# Shaping a minibinder against TsaE

The surface this binder covers mixes acidic and nonpolar side chains on short helical stretches, with loops along its edge. It belongs to TsaE, a bacterial protein that helps make the tRNA modification threonylcarbamoyladenosine.

Target sequence: MPDVKLQKFEPESFESDSPRNTELIAEEFAKRLKPSDFIALNGPLGAGKTKFTSGIIRFFCGDTIAASPTYSIMNNYRCGGININHFDFYRLKNVCDLENCGFFDSLESGNMTIAEWTDTVKIDYRKYAAGNYYSINIGIIRSKKNKEKRNIKIEKIL

Starting binder: SLTLAEIRRRLLATTWPRDFLRALNAFLESGQIDQAEAAEILAAWRAEMKRERERYGLTKEDMA

Every structure and binding outcome here is a computed prediction, with no measured affinity behind it. Each candidate is compared with the parent, the best design so far. The binder has 64 residues, so all higher residue numbers belong to the target, and every substitution is in the binder.

## The acidic patch and the N94 edge

Problem: What does R46K, in the binder's third helix, do?

Solution: It is predicted to weaken binding. In the parent, R46 forms salt bridges with the target's E99, D105 and E108 and rests against F104. The candidate has no reliable bound model, but lysine's single amino group probably cannot span this acidic patch as arginine's broad guanidinium group does.

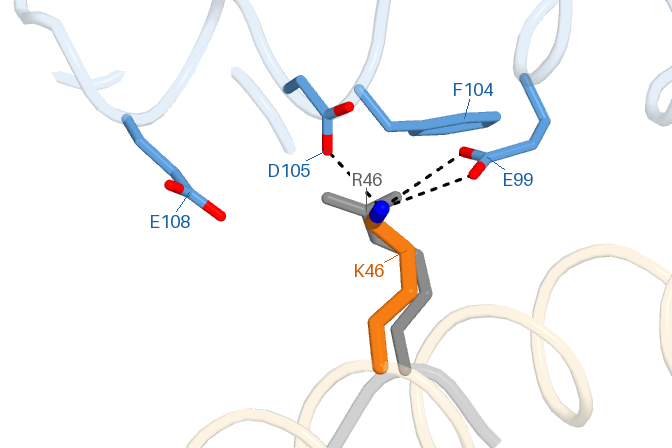
R46K beside target E99, F104, D105 and E108, with the old side chain gray, the new one orange and target residues blue. Each close-up shows one of several predicted models, with close polar atoms joined by dashes; only those that persist from model to model count as bonds in the text.

Problem: How does L24M+N25Y+A38M+K60Y fare?

Solution: Predicted binding weakens. The parent's L24 and N25 touch target C96, N25 hydrogen-bonds to N94, A38 grazes V95, and the loop residue K60 pairs with D105 and E108. The new contacts are uncertain. Losing K60's charge or crowding the C96 region could each be responsible.

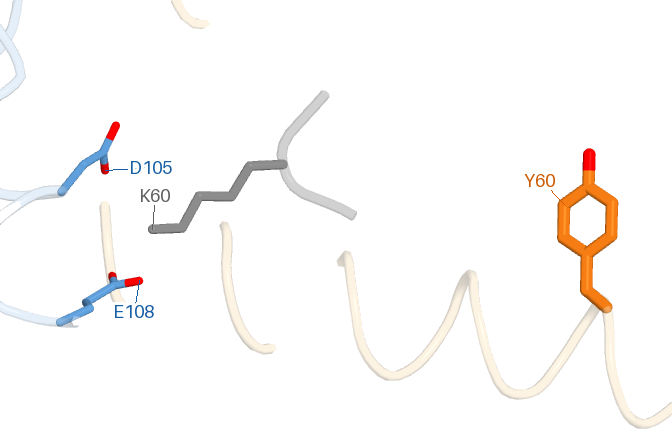
K60Y, overlaid on the parent's pose, near target D105 and E108.

Problem: What happens with Q35W in helix 3?

Solution: This substitution is predicted to weaken binding. Q35 lies against target N94 and hydrogen-bonds to the backbone of V95. The candidate cannot be placed with confidence, but a bulky indole ring plausibly struggles to reproduce that bond.

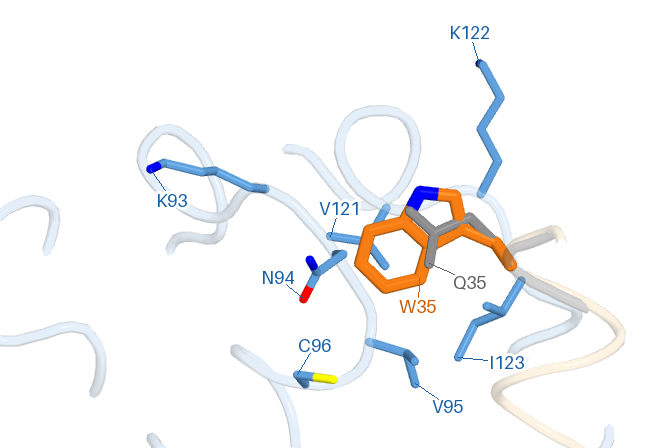
Q35W, overlaid on the parent's pose, near target N94, V95 and V121.

Problem: What about L28A+Q35L+L42M+R46I, across helices 2 and 3?

Solution: Weaker binding is expected. In the parent, L28 leans on target N94, and L42 on E99 and F104. No dependable pose emerges, though the nonpolar replacements for Q35 and R46 cannot make their side-chain hydrogen bond and salt bridges. The blame cannot be assigned to one change.

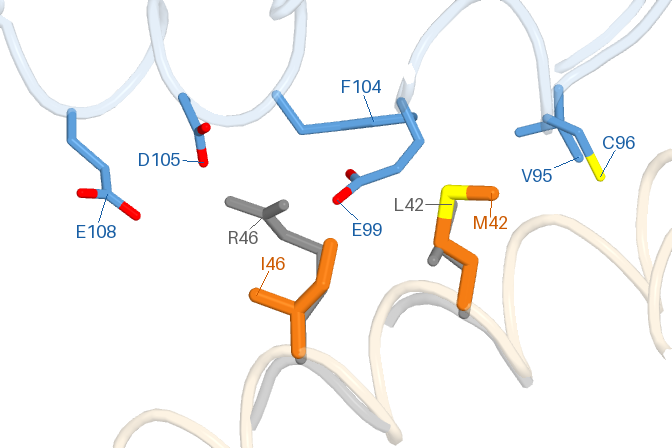
R46I and L42M, overlaid on the parent's pose, near target E99, F104, D105 and E108.

Problem: Where does L21F+L28H+A39L+K60L lead?

Solution: It leads to weaker predicted binding. Beforehand, L21 meets target E99, L28 meets N94, and A39 skims V95, I123 and Y128. The new arrangement is unresolved. Larger side chains may fit poorly, and leucine cannot keep K60's salt bridges.

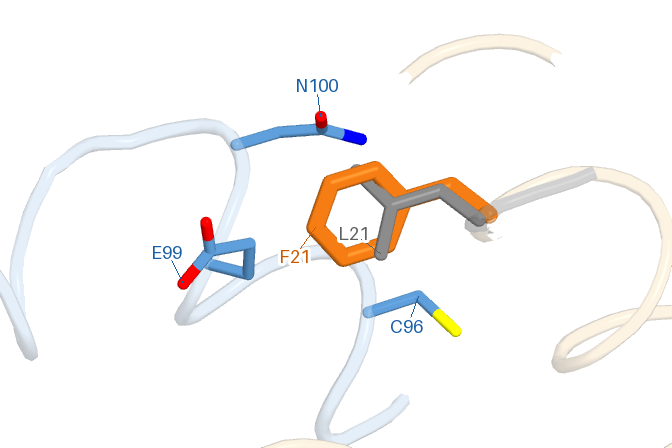
L21F, overlaid on the parent's pose, near target C96, E99 and N100.

Problem: What is the effect of L28N+K60Y?

Solution: The pair is predicted to weaken binding. It makes the side chain against target N94 polar and removes a positive charge beside D105 and E108. Either could matter, and there is no trustworthy pose to inspect.

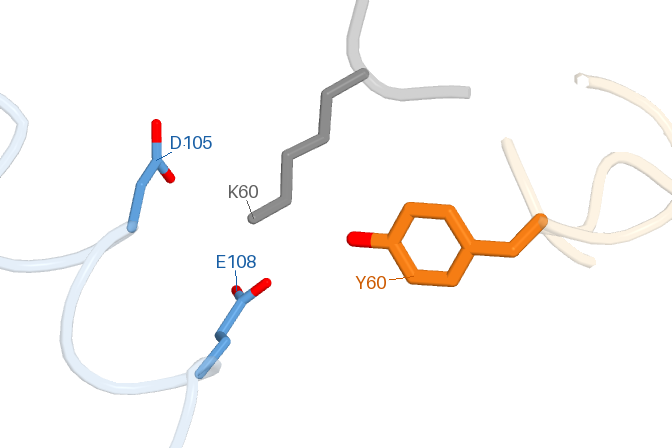
K60Y, superimposed on the parent's pose, beside target D105 and E108.

## Helix 3 along V95, F104 and Y128

Problem: How does Q35N+A43M compare with the parent?

Solution: It is predicted to strengthen binding greatly, and it becomes the parent. The shorter N35 keeps the contact with target N94 and the hydrogen bond to V95's backbone, and now also nestles against V95. A43 has no stable partner, whereas M43 reaches F104 and Y128. A39 settles onto V95 too. Flexible, nonpolar methionine suits aromatic rings, and the shorter amide may let the helix sit closer, but their contributions are not separated.

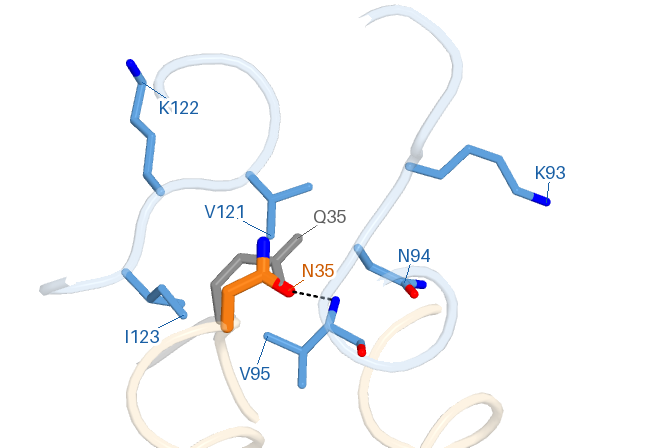
Q35N among target N94, V95, V121 and I123.

Problem: What follows from N35E+L42A?

Solution: Predicted binding weakens sharply, and no reliable complex is found. Unlike asparagine, charged glutamate cannot donate a hydrogen bond, which may matter at the backbone of target V95. Alanine also removes most of the side chain that L42 lays against E99 and F104.

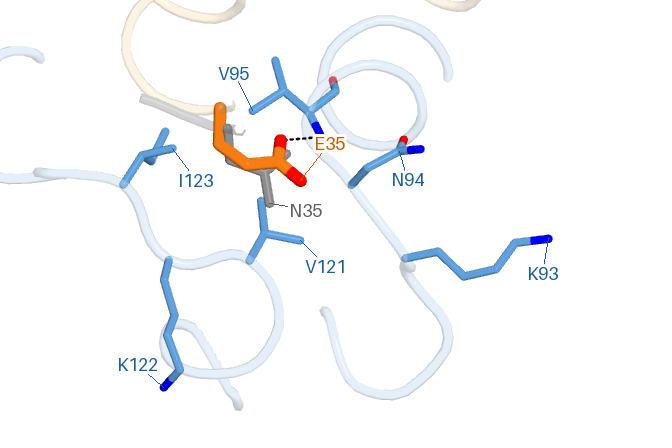
N35E near target K93, N94, V95 and V121.

Problem: And N25H+A39Q, one in each interface helix?

Solution: Together they are predicted to weaken binding greatly. N25 bonds to target N94 and touches C96, while A39 fits against V95 and I123. The new pose is uncertain, but histidine may disturb the hydrogen bond, and glutamine may be too long and polar for that nonpolar spot.

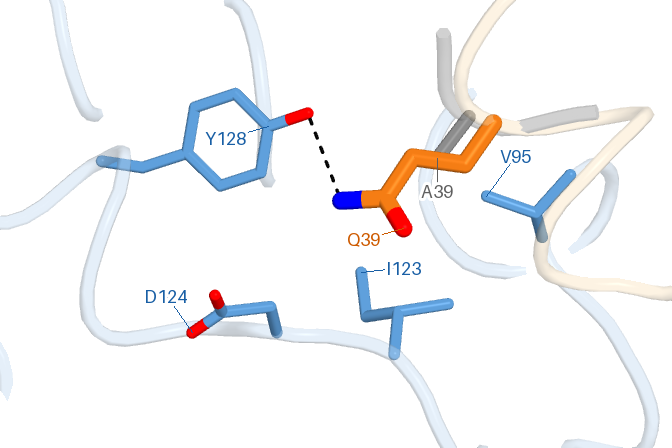
A39Q near target V95, I123, D124 and Y128.

Problem: What does N25Y+A36Y+M43Y+R46V do?

Solution: Much weaker binding is computed, with no convincing pose. Tyrosines replace N25 at target N94, A36 at the fringe of K122 and I123, and M43 on F104 and Y128. Those rings may be hard to accommodate, and valine cannot supply R46's salt bridges.

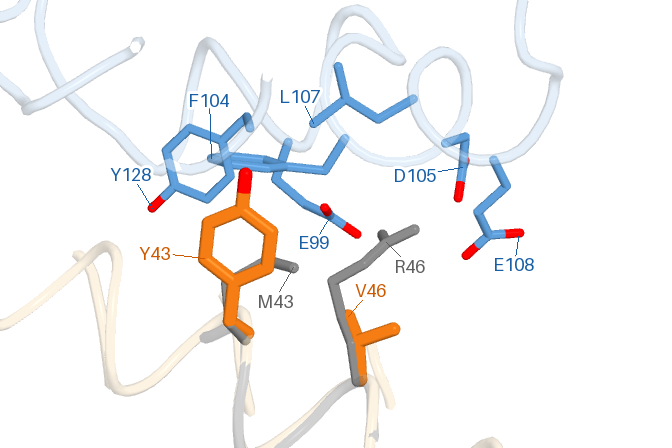
R46V and M43Y, overlaid on the parent's pose, near target E99, F104, D105, E108 and Y128.

## The loop leading into helix 2

Problem: What comes of the loop substitution W16F?

Solution: It is predicted to strengthen binding and is carried forward. Neither ring makes a lasting contact with the target, although N35 gains one with V121. The contacts offer no direct explanation; the smaller ring may alter how the binder itself packs.

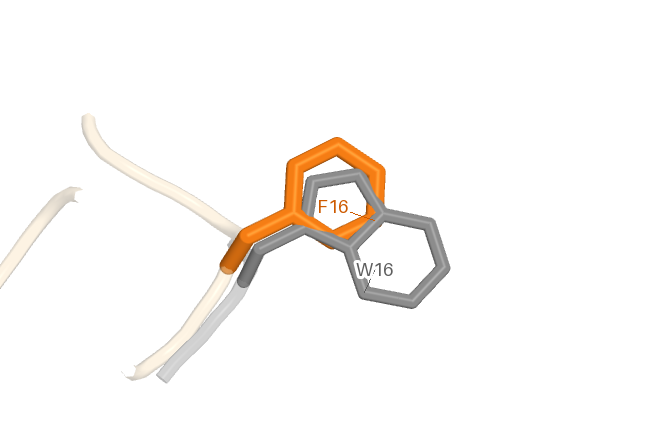
W16F, with no target residue close enough to be drawn.

Problem: How does T14V+P17K+A23G+A38G fare?

Solution: Predicted binding strengthens, making this the parent. P17 has no stable target contact, but K17, in helix 2, lies along E99 and forms a salt bridge with it. Positions 14 and 23 stay out of the interface, and position 38 still only brushes V95. Elsewhere, L21 gains contact with C96 as N25 loses it, and N35 and A39 no longer pack against V95. The new charge pair is a plausible cause, though it is never tested alone.

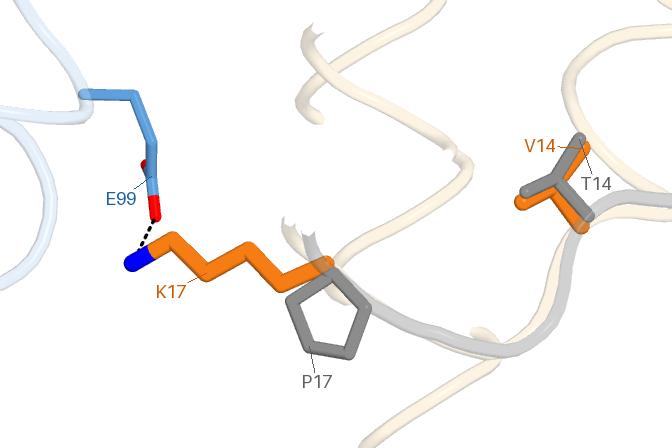
P17K and T14V, shown with target E99.

## The two-helix face, from N94 to Y128

Problem: What is the result of N25T+L28Y+A39Y+R46Y?

Solution: The set is predicted to weaken binding greatly. In the parent, N25 and L28 engage target N94, A39 sits against I123 and Y128, and R46 bridges the acidic patch. Without a dependable new pose, lost charge and crowding by tyrosines remain possible explanations.

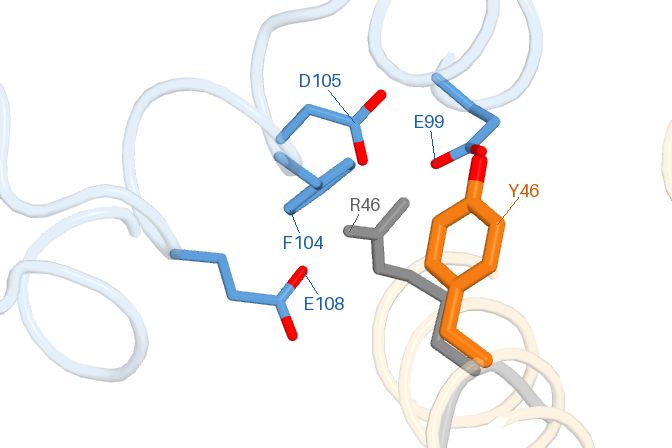
R46Y, overlaid on the parent's pose, near target E99, F104, D105 and E108.

Problem: What about K17V+N25H+L28E+K50L?

Solution: Modelled binding falls steeply, and the new contacts cannot be established. Valine cannot keep K17's salt bridge to target E99, and both N25 and L28 change beside N94. K50 has no regular target partner, but removing two lysines and adding a glutamate shifts the binder's charge negative, which probably suits this acidic surface poorly.

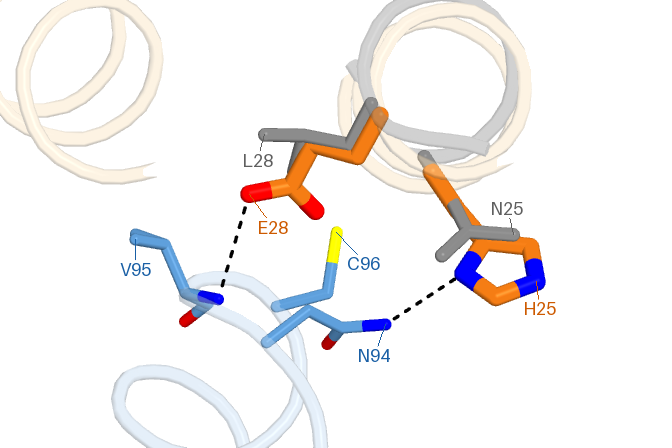
L28E and N25H beside target N94, V95 and C96.

Problem: How do the phenylalanines of L24F+N35F behave?

Solution: They are predicted to weaken binding substantially. F24 keeps target C96 and adds V95, while F35 still touches N94 and V121 but loses the hydrogen bond to V95's backbone. N25 and L28 gain packing around C96, and A39 loses Y128. The extra packing may fail to repay the lost bond. That reading fits Q35W, although F24 could share the blame.

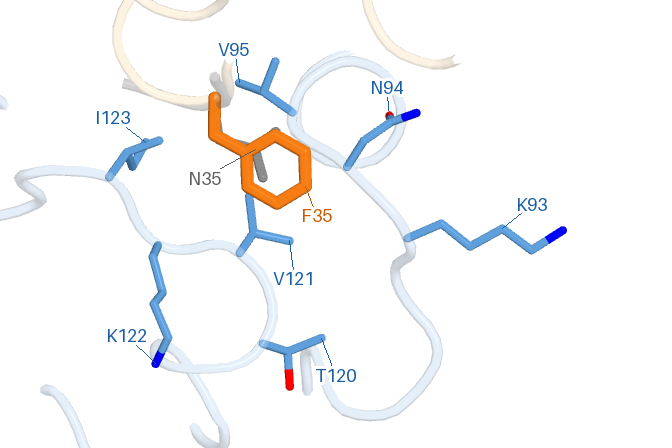
N35F among target N94, V95, T120 and V121.

Problem: What happens with L28V+R46Y?

Solution: Far weaker binding is predicted. V28 still meets target N94. Y46 touches E99 and hydrogen-bonds to it and D105, but arginine's salt bridges and its contact with F104 are gone. K17, L21 and A39 lose some packing, while N25 and N35 gain some and E29 bonds to N94. Neutral hydrogen bonds seem a poor replacement for arginine here, though V28 may contribute.

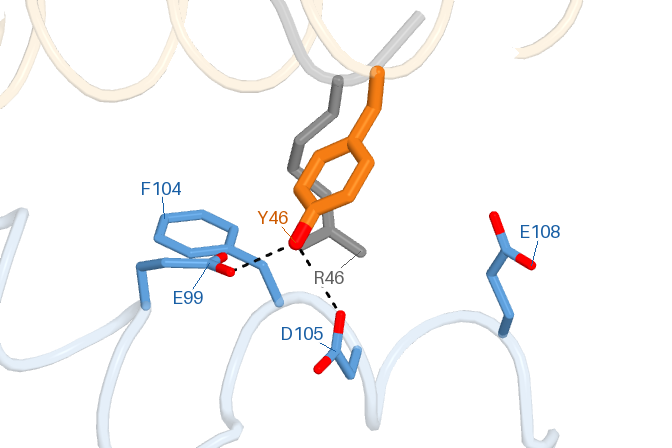
R46Y facing target E99, F104, D105 and E108.

Problem: What does A39V do in helix 3?

Solution: Predicted binding is essentially unchanged, so the parent stays. Valine keeps alanine's contacts with target I123 and Y128 and adds F104, while N35 regains packing against V95. There appears to be room for a slightly larger nonpolar group, but no clear reward for it.

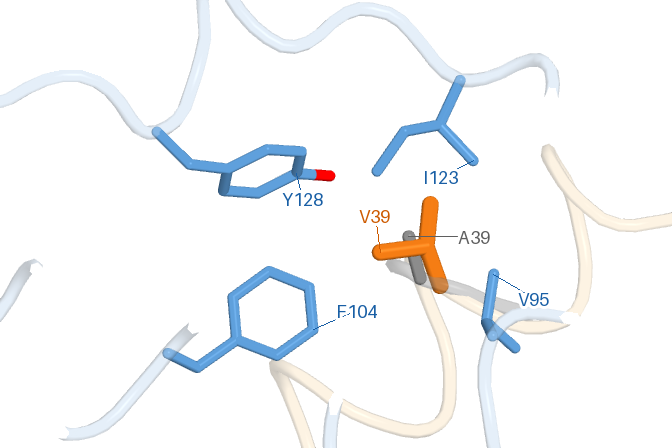
A39V among target V95, F104, I123 and Y128.

## The whole interface

The best design carries T14V+W16F+P17K+A23G+Q35N+A38G+A43M. It is predicted to bind far more strongly than the starting binder, and its interface is modelled with confidence.

Final binder: SLTLAEIRRRLLAVTFKRDFLRGLNAFLESGQIDNAEGAEILMAWRAEMKRERERYGLTKEDMA

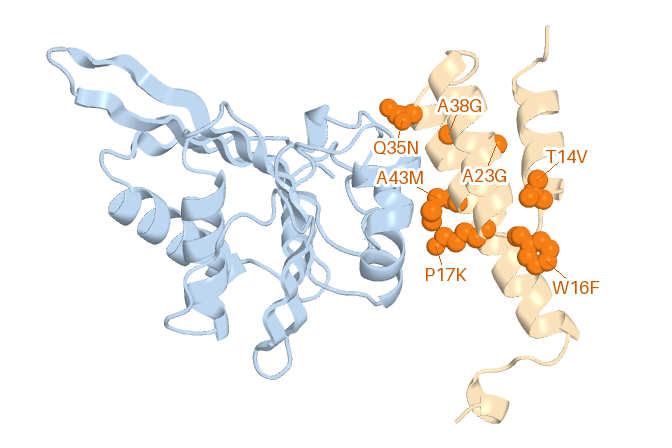
The final complex, with the target pale blue, the binder pale orange and side chains that differ from the start as orange spheres.

The predictions favor positive charge facing TsaE's acidic patch. R46 reaches target E99, D105 and E108, and every candidate that replaces it fares worse, even with lysine. K17 adds a salt bridge to E99. Nearby, the binder's E40 pairs with target K127 and hydrogen-bonds to Y128, though no substitution tests it.

At the N94 edge, the favored design uses short amides: N25 bonds to target N94, and N35 to the backbone of V95. Aliphatic side chains and methionine supply the packing, with L21, L24 and L28 along E99, C96 and N94, L42 on F104, and M43 across F104 and Y128. Position 39 accepts alanine or valine.

The predictions argue against replacing R46 or placing an aromatic ring at position 35. They also discourage bulky residues at positions 25 and 39 and glutamate beside target N94, although those warnings rest on candidates with several substitutions at once.